Scientist: The target is a glycosyltransferase involved in cell wall biosynthesis, with this sequence: MRIGLLASMGHMIDSFFTGFITSWESAGHTVSVAAGTPVDDGRSVEIDGLTRRPGPGILRAGQGLRRWVDEQRLDVVVTNSATASSIVRMSRVSAPVVYFCHGLHWNSGRHADERLWQFVEAALLSRTAGVITINADDLAWFAARLDDRRVLNLPAGVGLDLAAYPPSPVPSRRALSVQELRLLWVGEFSPRKRPGLALDLALRLRDAGIPFTLRMLGQGDLLTSTRARIRDLSLESQVEAPGRGDAAAELASSHSLIHTATWEGLPRVMLESLAVGRRAYAFDVKGVRDIPHAVLSPDADTTALADRIAADWVSGALLQPPGFDRETLDVSHSAERIRRFLEDVVVGPQFITARGDRARQSPPGLTSESQNGTP

The starting minibinder is: MSDDELFYNEFKEIMLEGMREYGASEEQQERFEEYATKNPSNPEEVIVSFFEKLEKFRGELDDFLDYFLDR

Computed backbone of the complex, before any changes:
């Protein structure tokens, strides 16, 4: 196949999709890359007017994307942002368009602006040959609106370079001069990641008399205020926010990860935690609830989360690594599942008009009836 | 037809299909189609205005359509 790989910004390709390019080219496919800004390897077609959000230049972006599809003779286009996917789906390109949804922009759908974005995504589905999802909430949303043969769910999302996250034994209590619980938080210091709730959790553990440390890795607009709050709460002996760090090394030296986000597409740090063999304690929110063996508490309930951590530390349950097949997290596994899905999209009946009202008959050798419709 | 006209017609058709799916009235669909047809000199401005207003708006789809169509 001649596969088009599209993102709004080139750094998304560099950060997340190089493993797919390698895997698909090694399987004998041709990969053409497009973005609104350059990629580091210089292989991309730069699409003028393509930005993170719809704005001035959208028509030039549509023209550039149509030319790219035609000139590269693409068999299929994989789109990796809502903006880029929307523009391609409006551009009447000659190839089937697959939307790789890295997370819909809503948690519960209760906000009115969230419902309006649902309208836009639903309206675009008539121009969408397939969708790739990374969490169960998004899968359910698309599966209610598409034939299930048009939806692929990836439990590991893009996947990991597993060699970067070697498994290691959970730190022993006997190796510590004090029985000290070592907690890790990794993320952007932003309102969505809620670093302040990690501090609220730390206060609860201190009040419970649990000896602990918490390391908070990352950068972001809330880093300085979080550091100030650590001082104001007199937590300097337990909590440190050192900035960026080596997440793999920090996971290996920790007993558990804590995760405080409001919502996620699929939180990569929790998959990294599984790969190293560490339990993760988090809130029951979109994307987070999809992580295998995650220990979930009600959203924003830092008391329940801290109580569960303390109980599992005292019982020793926190020292037991989650029983999980880490090989399923590898980028090569996700790449192969996508490759097979793209083959089905290219050879499938997606080039015929909209599905019939009888839930459309399956092609010979293919059968799928997982949506609410009947054949 | 130019590439810009093709893109704009596709935007219009996709939004009308979405309005029918979400139960927008025939009157709302006609108002949107009339608005979109009457602005042929700057189709980019219509599309950009739609997404800019969508991002800022708080309320139901019916109220958004009245807001976007700005009388």
């Amino acid at each position: 196949m001649r596969i088009g790989l599209l993102a709004s910004m080139g750094h998304m390709i560099d950060s997340f999709f190089t493993g797919f390019i390698t895997s698909w080219e090694s399987a004998g496919h041709t990969v053409s890359v497009a973005a609104g800004t350059p990629v580091d390897d210089g292989r991309s077609v730069e699409i003028d007017g393509l930005t993170r959000r719809p704005g001035p230049g959208i028509l030039r972006a549509g023209q550039g994307l149509r030319r790219w599809v035609d000139e590269q003779r693409l068999d299929v286009v994989v789109t990796n942002s809502a903006t880029a996917s929307s523009i391609v789906r409006m551009s009447r390109v000659s190839a089937p368009v697959v939307y790789f949804c890295h997370g819909l922009h809503w948690n519960s759908g209760r906000h009115a602006d969230e419902r309006l974005w649902q309208f836009v995504e639903a309206a675009l589905l008539s121009r969408t040959a397939g969708v790739i999802t990374i969490n169960a909430d998004d899968l359910a949303w698309f599966a209610a609106r598409l034939d299930d043969r048009r939806v692929l769910n990836l439990p590991a999302g893009v996947g990991l370079d597993l060699a970067a996250y070697p498994p290691s034994p959970v730190p022993s209590r006997r190796a510590l001069s004090v029985q000290e619980l070592r907690l890790l938080w990794v993320g952007e210091f932003s309102p969505r990641k809620r670093p302040g709730l990690a501090l609220d959790l730390a206060l609860r553990l201190r009040d419970a008399g649990i000896p602990f440390t918490l390391r908070m890795l990352g950068q972001g607009d809330l880093l300085t205020s979080t550091r100030a709050r650590i001082r104001d709460l007199s937590l300097e002996s337990q909590v440190e926010a050192p900035g960026r760090g080596d997440a793999a090394a920090e996971l290996a030296s920790s007993h558990s990860l804590i995760h405080t986000a409001t919502w996620e597409g699929l939180p990569r740090v929790m998959l990294e935690s599984l790969a190293v063999g560490r339990r993760a304690y988090a809130f029951d929110v979109k994307g987070v609830r999809d992580i295998p063996h995650a220990v979930l508490s009600p959203d924003a309930d830092t008391t329940a989360l801290a109580d569960r951590i303390a109980a599992d530390w005292v019982s020793g349950a926190l020292l037991q690594p989650p029983g999980f097949d880490r090989e399923t997290l590898d980028v090569s596994h996700s790449a192969e599942r996508i490759r097979r899905f793209l083959e089905d999209v290219v050879v499938g009946p997606q080039f015929i008009t909209a599905r019939g009202d009888r839930a459309r008959q399956s092609p010979p050798g293919l059968t799928s009836e997982s949506q609410n419709g009947t054949p | 037809m130019s590439d810009d006209e093709l893109f704009y017609n596709e935007f219009k058709e996709i939004m009308l299909e979405g309005m029918r799916e979400y139960g927008a009235s025939e009157e709302q669909q006609e108002r949107f189609e009339e608005y979109a047809t009457k602005n042929p000199s700057n189709p980019e401005e219509v599309i950009v205005s739609f997404f800019e207003k969508l991002e800022k708006f708080r309320g139901e789809l019916d109220d958004f359509l009245d807001y976007f169509l700005d009388r």

Colleague: Every structure and binding outcome here comes from computation rather than measurement.

Scientist: The first round is p.Glu44Asn, in the binder's third helix. What happens?

Colleague: Predicted affinity falls. Glu44 hydrogen-bonds to the backbone of target Gly57 and rests against Ile58 and Leu59. Asparagine bonds to the target's Pro56 backbone instead and keeps Leu59 but loses Ile58, while binder Val48 parts from Pro56. The shorter side chain probably fits this stretch less well, so Glu44 stays.

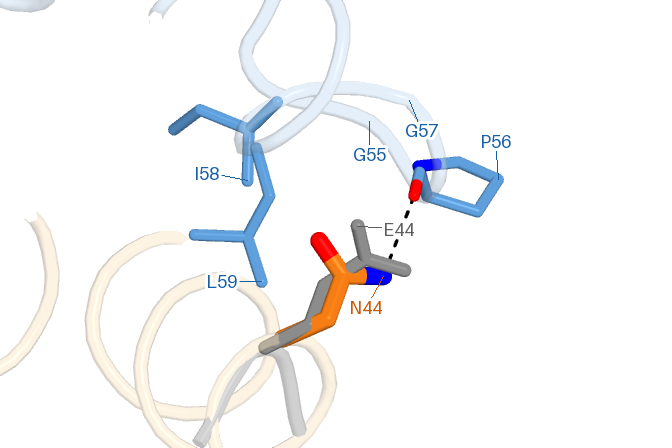
The p.Glu44Asn swap, with the old side chain in gray, the new in orange, and target residues Gly55 through Leu59 in blue. Throughout, dashed lines are the polar contacts of just the one model drawn; the discussion ignores those that don't recur across predictions.

Scientist: What about p.Glu17Pro, in the first helix?

Colleague: That design is predicted to bind worse. Glu17 has a hydrogen bond to target Ser126 and a salt bridge to Arg127, and proline makes neither. Binder Glu10, Glu44 and Val48 also lose some packing. Proline lacks the backbone hydrogen that a helix relies on, so the cost may come from a disturbed helix more than from the missing polar bonds.

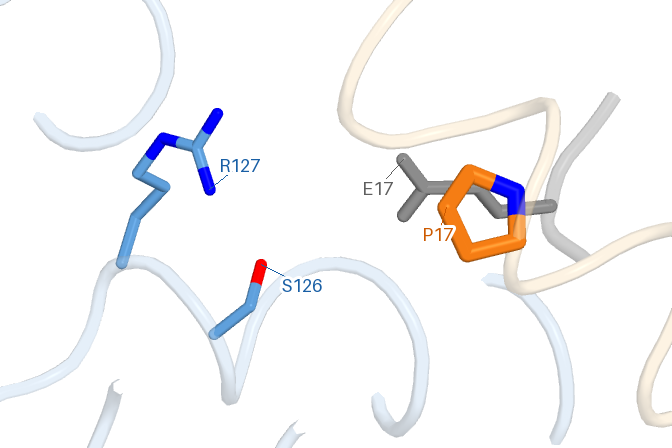
The p.Glu17Pro swap beside target Ser126 and Arg127.

Scientist: How does p.Leu54Tyr fare in the third helix?

Colleague: Predicted affinity falls sharply. Leu54 nestles into a hydrophobic patch formed by target Leu116, Trp117 and Val120. With tyrosine, the binder cannot be placed reliably, so its new contacts are unknown. A larger ring with a polar tip plausibly fails to fit where leucine does. The starting sequence remains the working design.

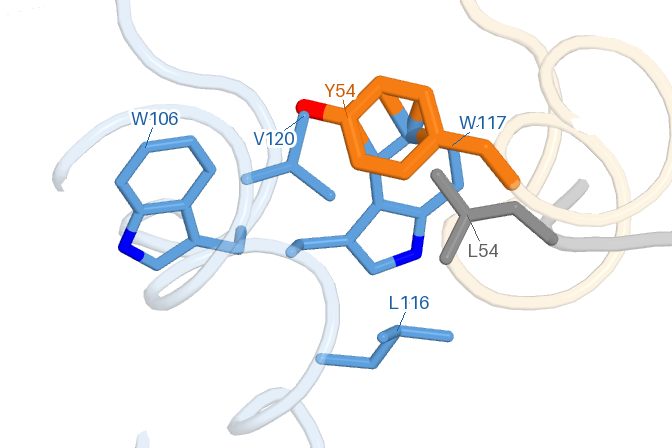
The p.Leu54Tyr swap with target Trp106, Leu116, Trp117 and Val120.

Scientist: And p.Pro40Ala, in the loop before the third helix?

Colleague: Predicted affinity rises. Neither residue holds a lasting contact with the target, but nearby binder Pro43 now settles against target Leu59. Removing the rigid proline at position 40 may let the loop adjust and bring the start of the helix closer. Ala40 becomes part of the working design.

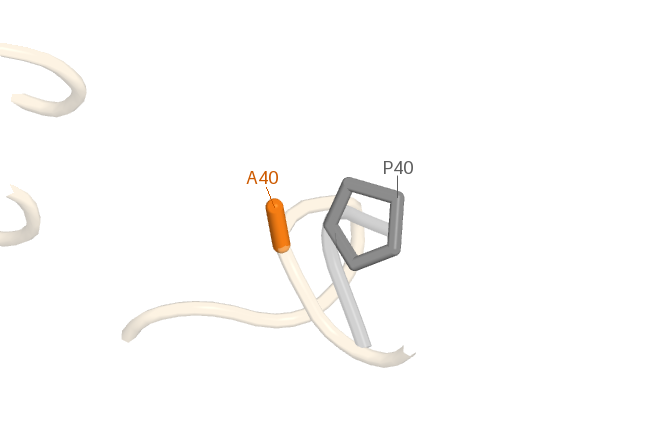
The p.Pro40Ala swap, with no target residue near enough to draw.

Scientist: On that background, what does p.Asp3Asn do near the start of the first helix?

Colleague: Predicted affinity is about the same. Both side chains lie against target Gln63, and the salt bridge to target Arg66 becomes a hydrogen bond. A neutral polar partner seems to serve that arginine about as well as a charged one. The working design keeps Asp3.

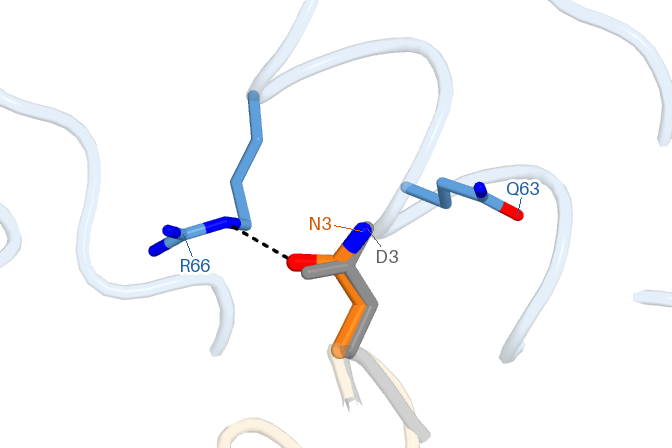
The p.Asp3Asn swap beside target Gln63 and Arg66.

Scientist: This round revisits position 17 with p.Glu17Asp. How does it compare?

Colleague: It is predicted to bind about as well as the working design. Aspartate is a carbon shorter and no longer holds target Ser126 or Arg127. Those bonds therefore look dispensable, which supports the idea that proline's penalty comes from its effect on the backbone. Glu17 is retained.

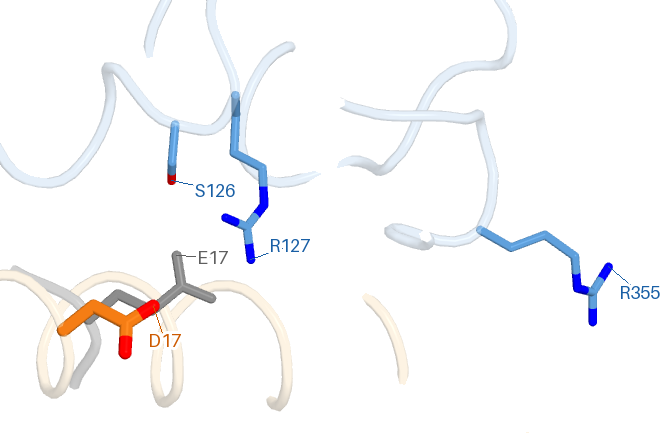
The p.Glu17Asp swap with target Ser126, Arg127 and Arg355.

Scientist: What comes of p.Arg20Glu, a charge reversal in the first helix?

Colleague: Predicted affinity holds steady. Neither arginine nor glutamate engages the target consistently from here, which probably explains why the sign of the charge matters so little. The swap is not carried forward.

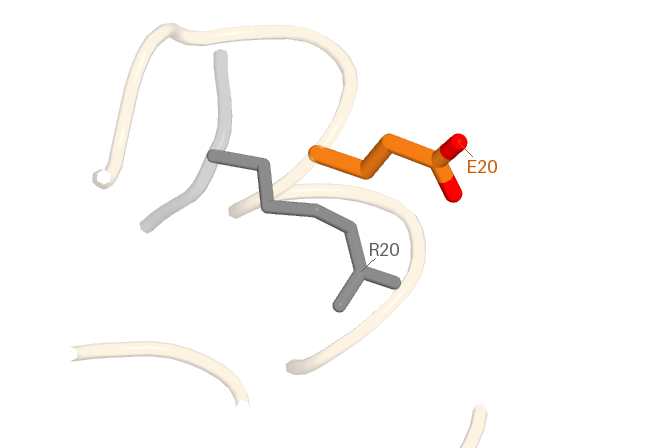
The p.Arg20Glu swap, with no target residue within drawing range.

Scientist: And p.Glu13Met, in the same helix?

Colleague: There is no real change in predicted affinity. Glutamate only grazes target Arg127, and methionine does likewise. At this fringe of the interface, the acid appears to contribute little and the hydrophobic replacement finds little to cover. Glu13 stays.

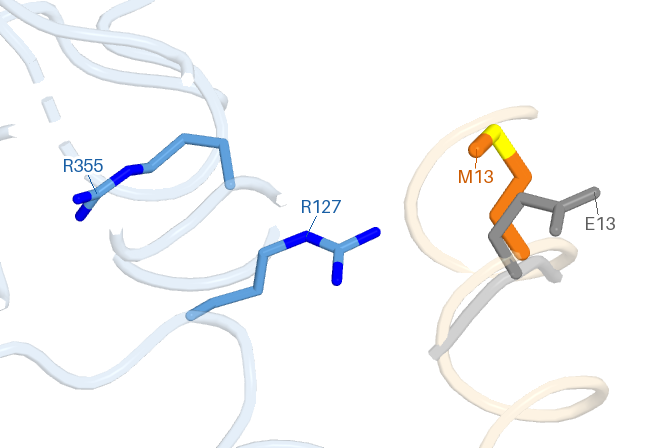
The p.Glu13Met swap with target Arg127 and Arg355.

Scientist: What is the result of p.Asp4Ser, early in that helix?

Colleague: The design is predicted to bind about equally well. Asp4 leans on target Leu59 and hydrogen-bonds to Gln63, whereas the smaller serine just brushes Leu59. The lost bond may be worth little because water can satisfy the same polar groups. The working design keeps Asp4.

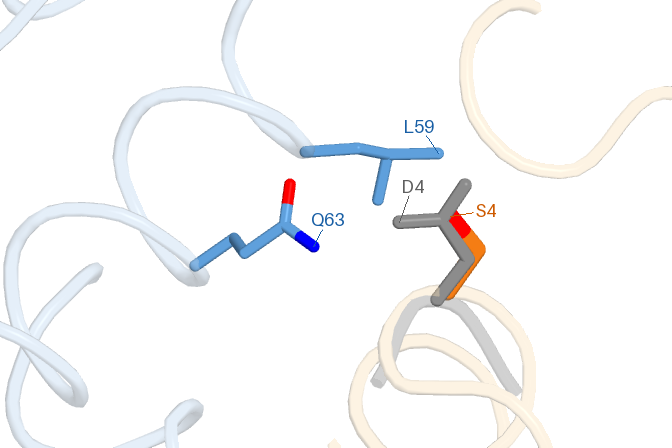
The p.Asp4Ser swap beside target Leu59 and Gln63.

Scientist: How about p.Gly59Leu, in the loop between the third and fourth helices?

Colleague: It is predicted to bind far worse. Gly59 skims target Ala112, Asp113 and Leu116, while leucine finds no stable contact. Such light contacts hardly explain so large a loss. Glycine takes little room and allows backbone angles that other residues resist, so leucine may crowd the approach or distort the turn. Gly59 stays.

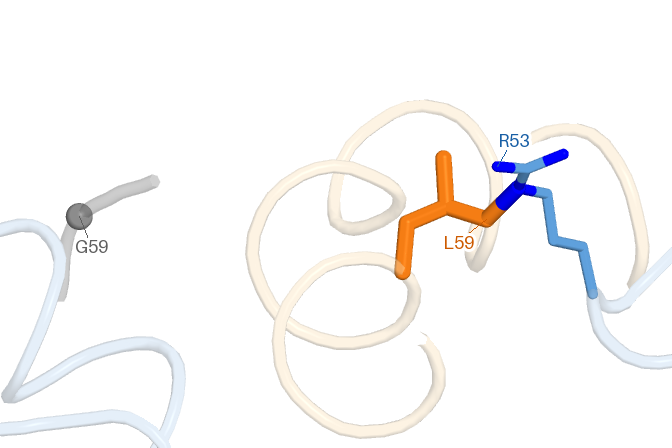
The p.Gly59Leu swap with target Arg53, the old binder overlaid on the new pose.

Scientist: Back in the first helix, what does p.Met19Trp give?

Colleague: A fall in predicted affinity. Tryptophan still meets target Phe119, as methionine does, but other packing suffers. Binder Met15 loses target Phe119, binder Tyr22 loses target Ala122, and binder Glu55 loses target Trp117. The bulky, rigid ring probably displaces neighbors that a flexible methionine accommodates, and the swap is dropped.

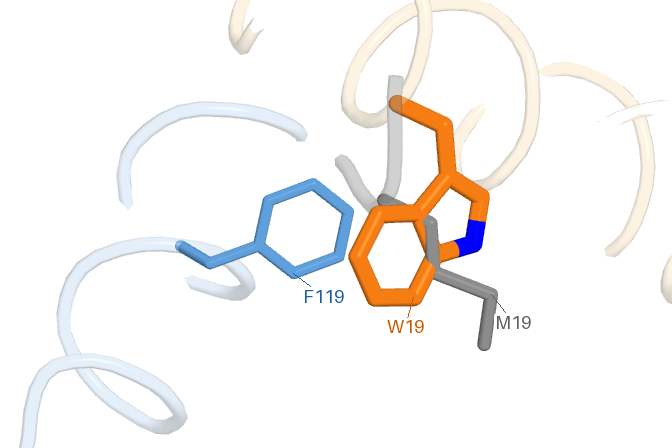
The p.Met19Trp swap beside target Phe119.

Scientist: What happens with p.Phe64Ser, in the fourth helix?

Colleague: Predicted affinity falls steeply. Phe64 sits against target Leu116, and serine gives up that contact. The binder also shifts on the target: its Met15 and Met19 leave target Phe119, and its Glu55 leaves target Trp117. Such widespread changes suggest that the ring supports the binder's own shape as well as covering Leu116. Phe64 is kept.

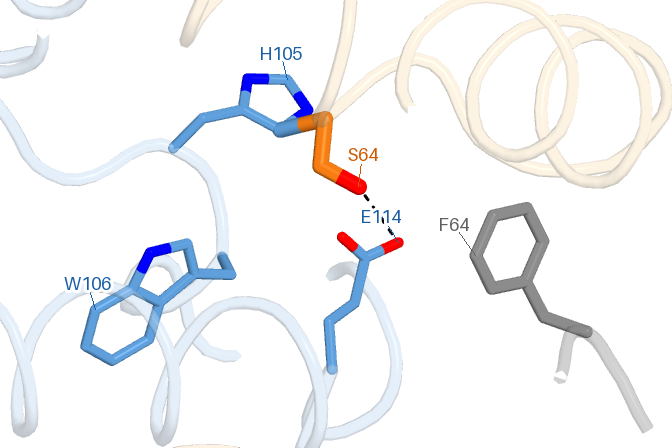
The p.Phe64Ser swap with target His105, Trp106 and Glu114, the old binder overlaid on the new pose.

Scientist: And p.Glu55Asp, in the third helix?

Colleague: This one is predicted to bind better. Glu55 lies along target Arg53 and Trp117 and forms a salt bridge with the arginine. Aspartate gives up the packing against Arg53 but preserves the salt bridge and the Trp117 contact, and adds a hydrogen bond to Trp117. The shorter chain seems to place its carboxylate where it can serve both partners. Asp55 joins Ala40 in the working design.

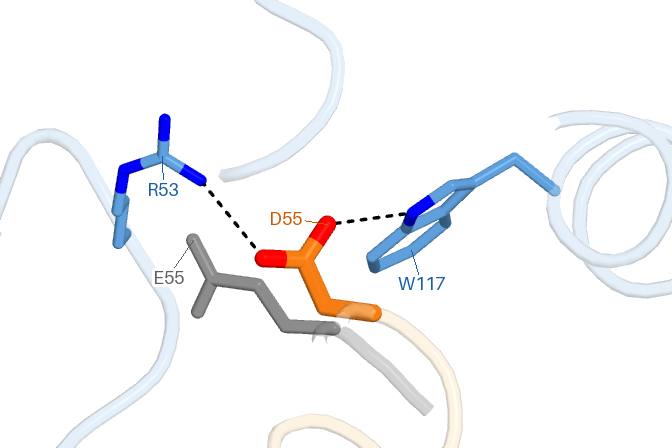
The p.Glu55Asp swap beside target Arg53 and Trp117.

Scientist: From there, how does p.Met19Ala do in the first helix?

Colleague: Predicted affinity falls a long way. Alanine scarcely reaches target Phe119, which methionine covers, and binder Arg58 loses its salt bridge to target Asp113. Taken with the tryptophan result, this suggests that the position needs enough length to reach the ring without crowding its neighbors. Met19 stays.

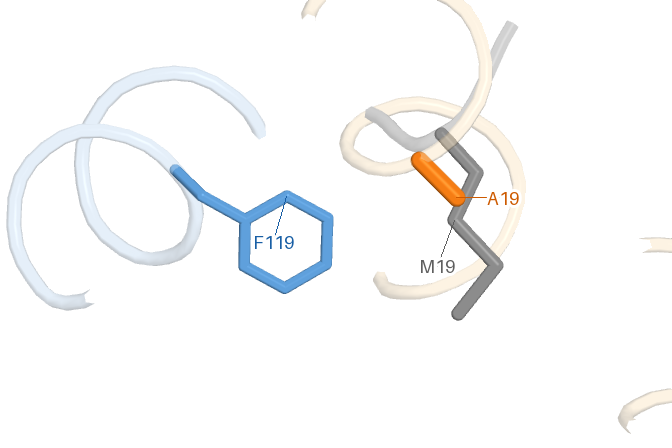
The p.Met19Ala swap beside target Phe119.

Scientist: Which design is best overall?

Colleague: The one carrying p.Pro40Ala+p.Glu55Asp. It is predicted to bind far better than the start, and its interface is modelled with confidence. Its sequence is: MSDDELFYNEFKEIMLEGMREYGASEEQQERFEEYATKNASNPEEVIVSFFEKLDKFRGELDDFLDYFLDR

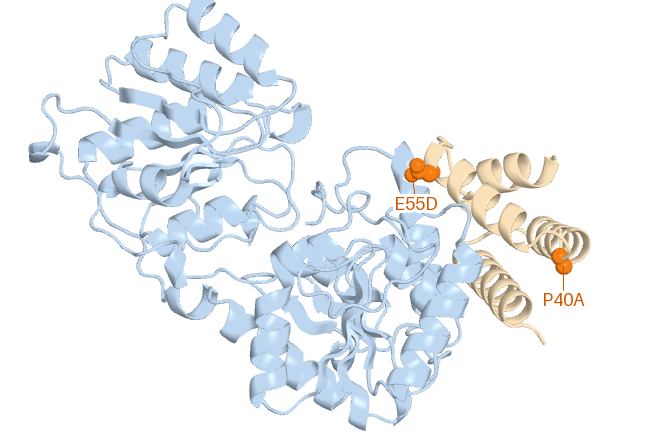
The whole final complex, with the target in pale blue, the binder in pale orange, and the side chains from p.Pro40Ala+p.Glu55Asp as orange spheres.

Scientist: So what does this target want from a binder?

Colleague: The predictions favor closely fitted hydrophobic side chains along the target helix bearing Leu116, Trp117, Phe119 and Val120. On the binder, that means leucine at 54, a long, flexible methionine at 19 and phenylalanine at 64. Binder Phe7, Phe11, Ile14 and Phe51 cover the area around target Met90, though no swap tests them.

Among polar contacts, they favor a short acid at binder position 55, for target Arg53 and Trp117, and glutamate over asparagine at 44, for the target backbone around Gly57. Alanine is preferred to proline at binder position 40, apparently through an indirect effect. Binder positions 3, 4, 13 and 20 tolerate the swaps tried, and 17 accepts aspartate, so a modelled polar bond is not always an important one.

The changes to avoid in the binder, on these predictions, are proline within the helix at 17, tyrosine at 54, a much larger or smaller side chain at 19, a small polar one at 64, and bulk in place of the loop's Gly59.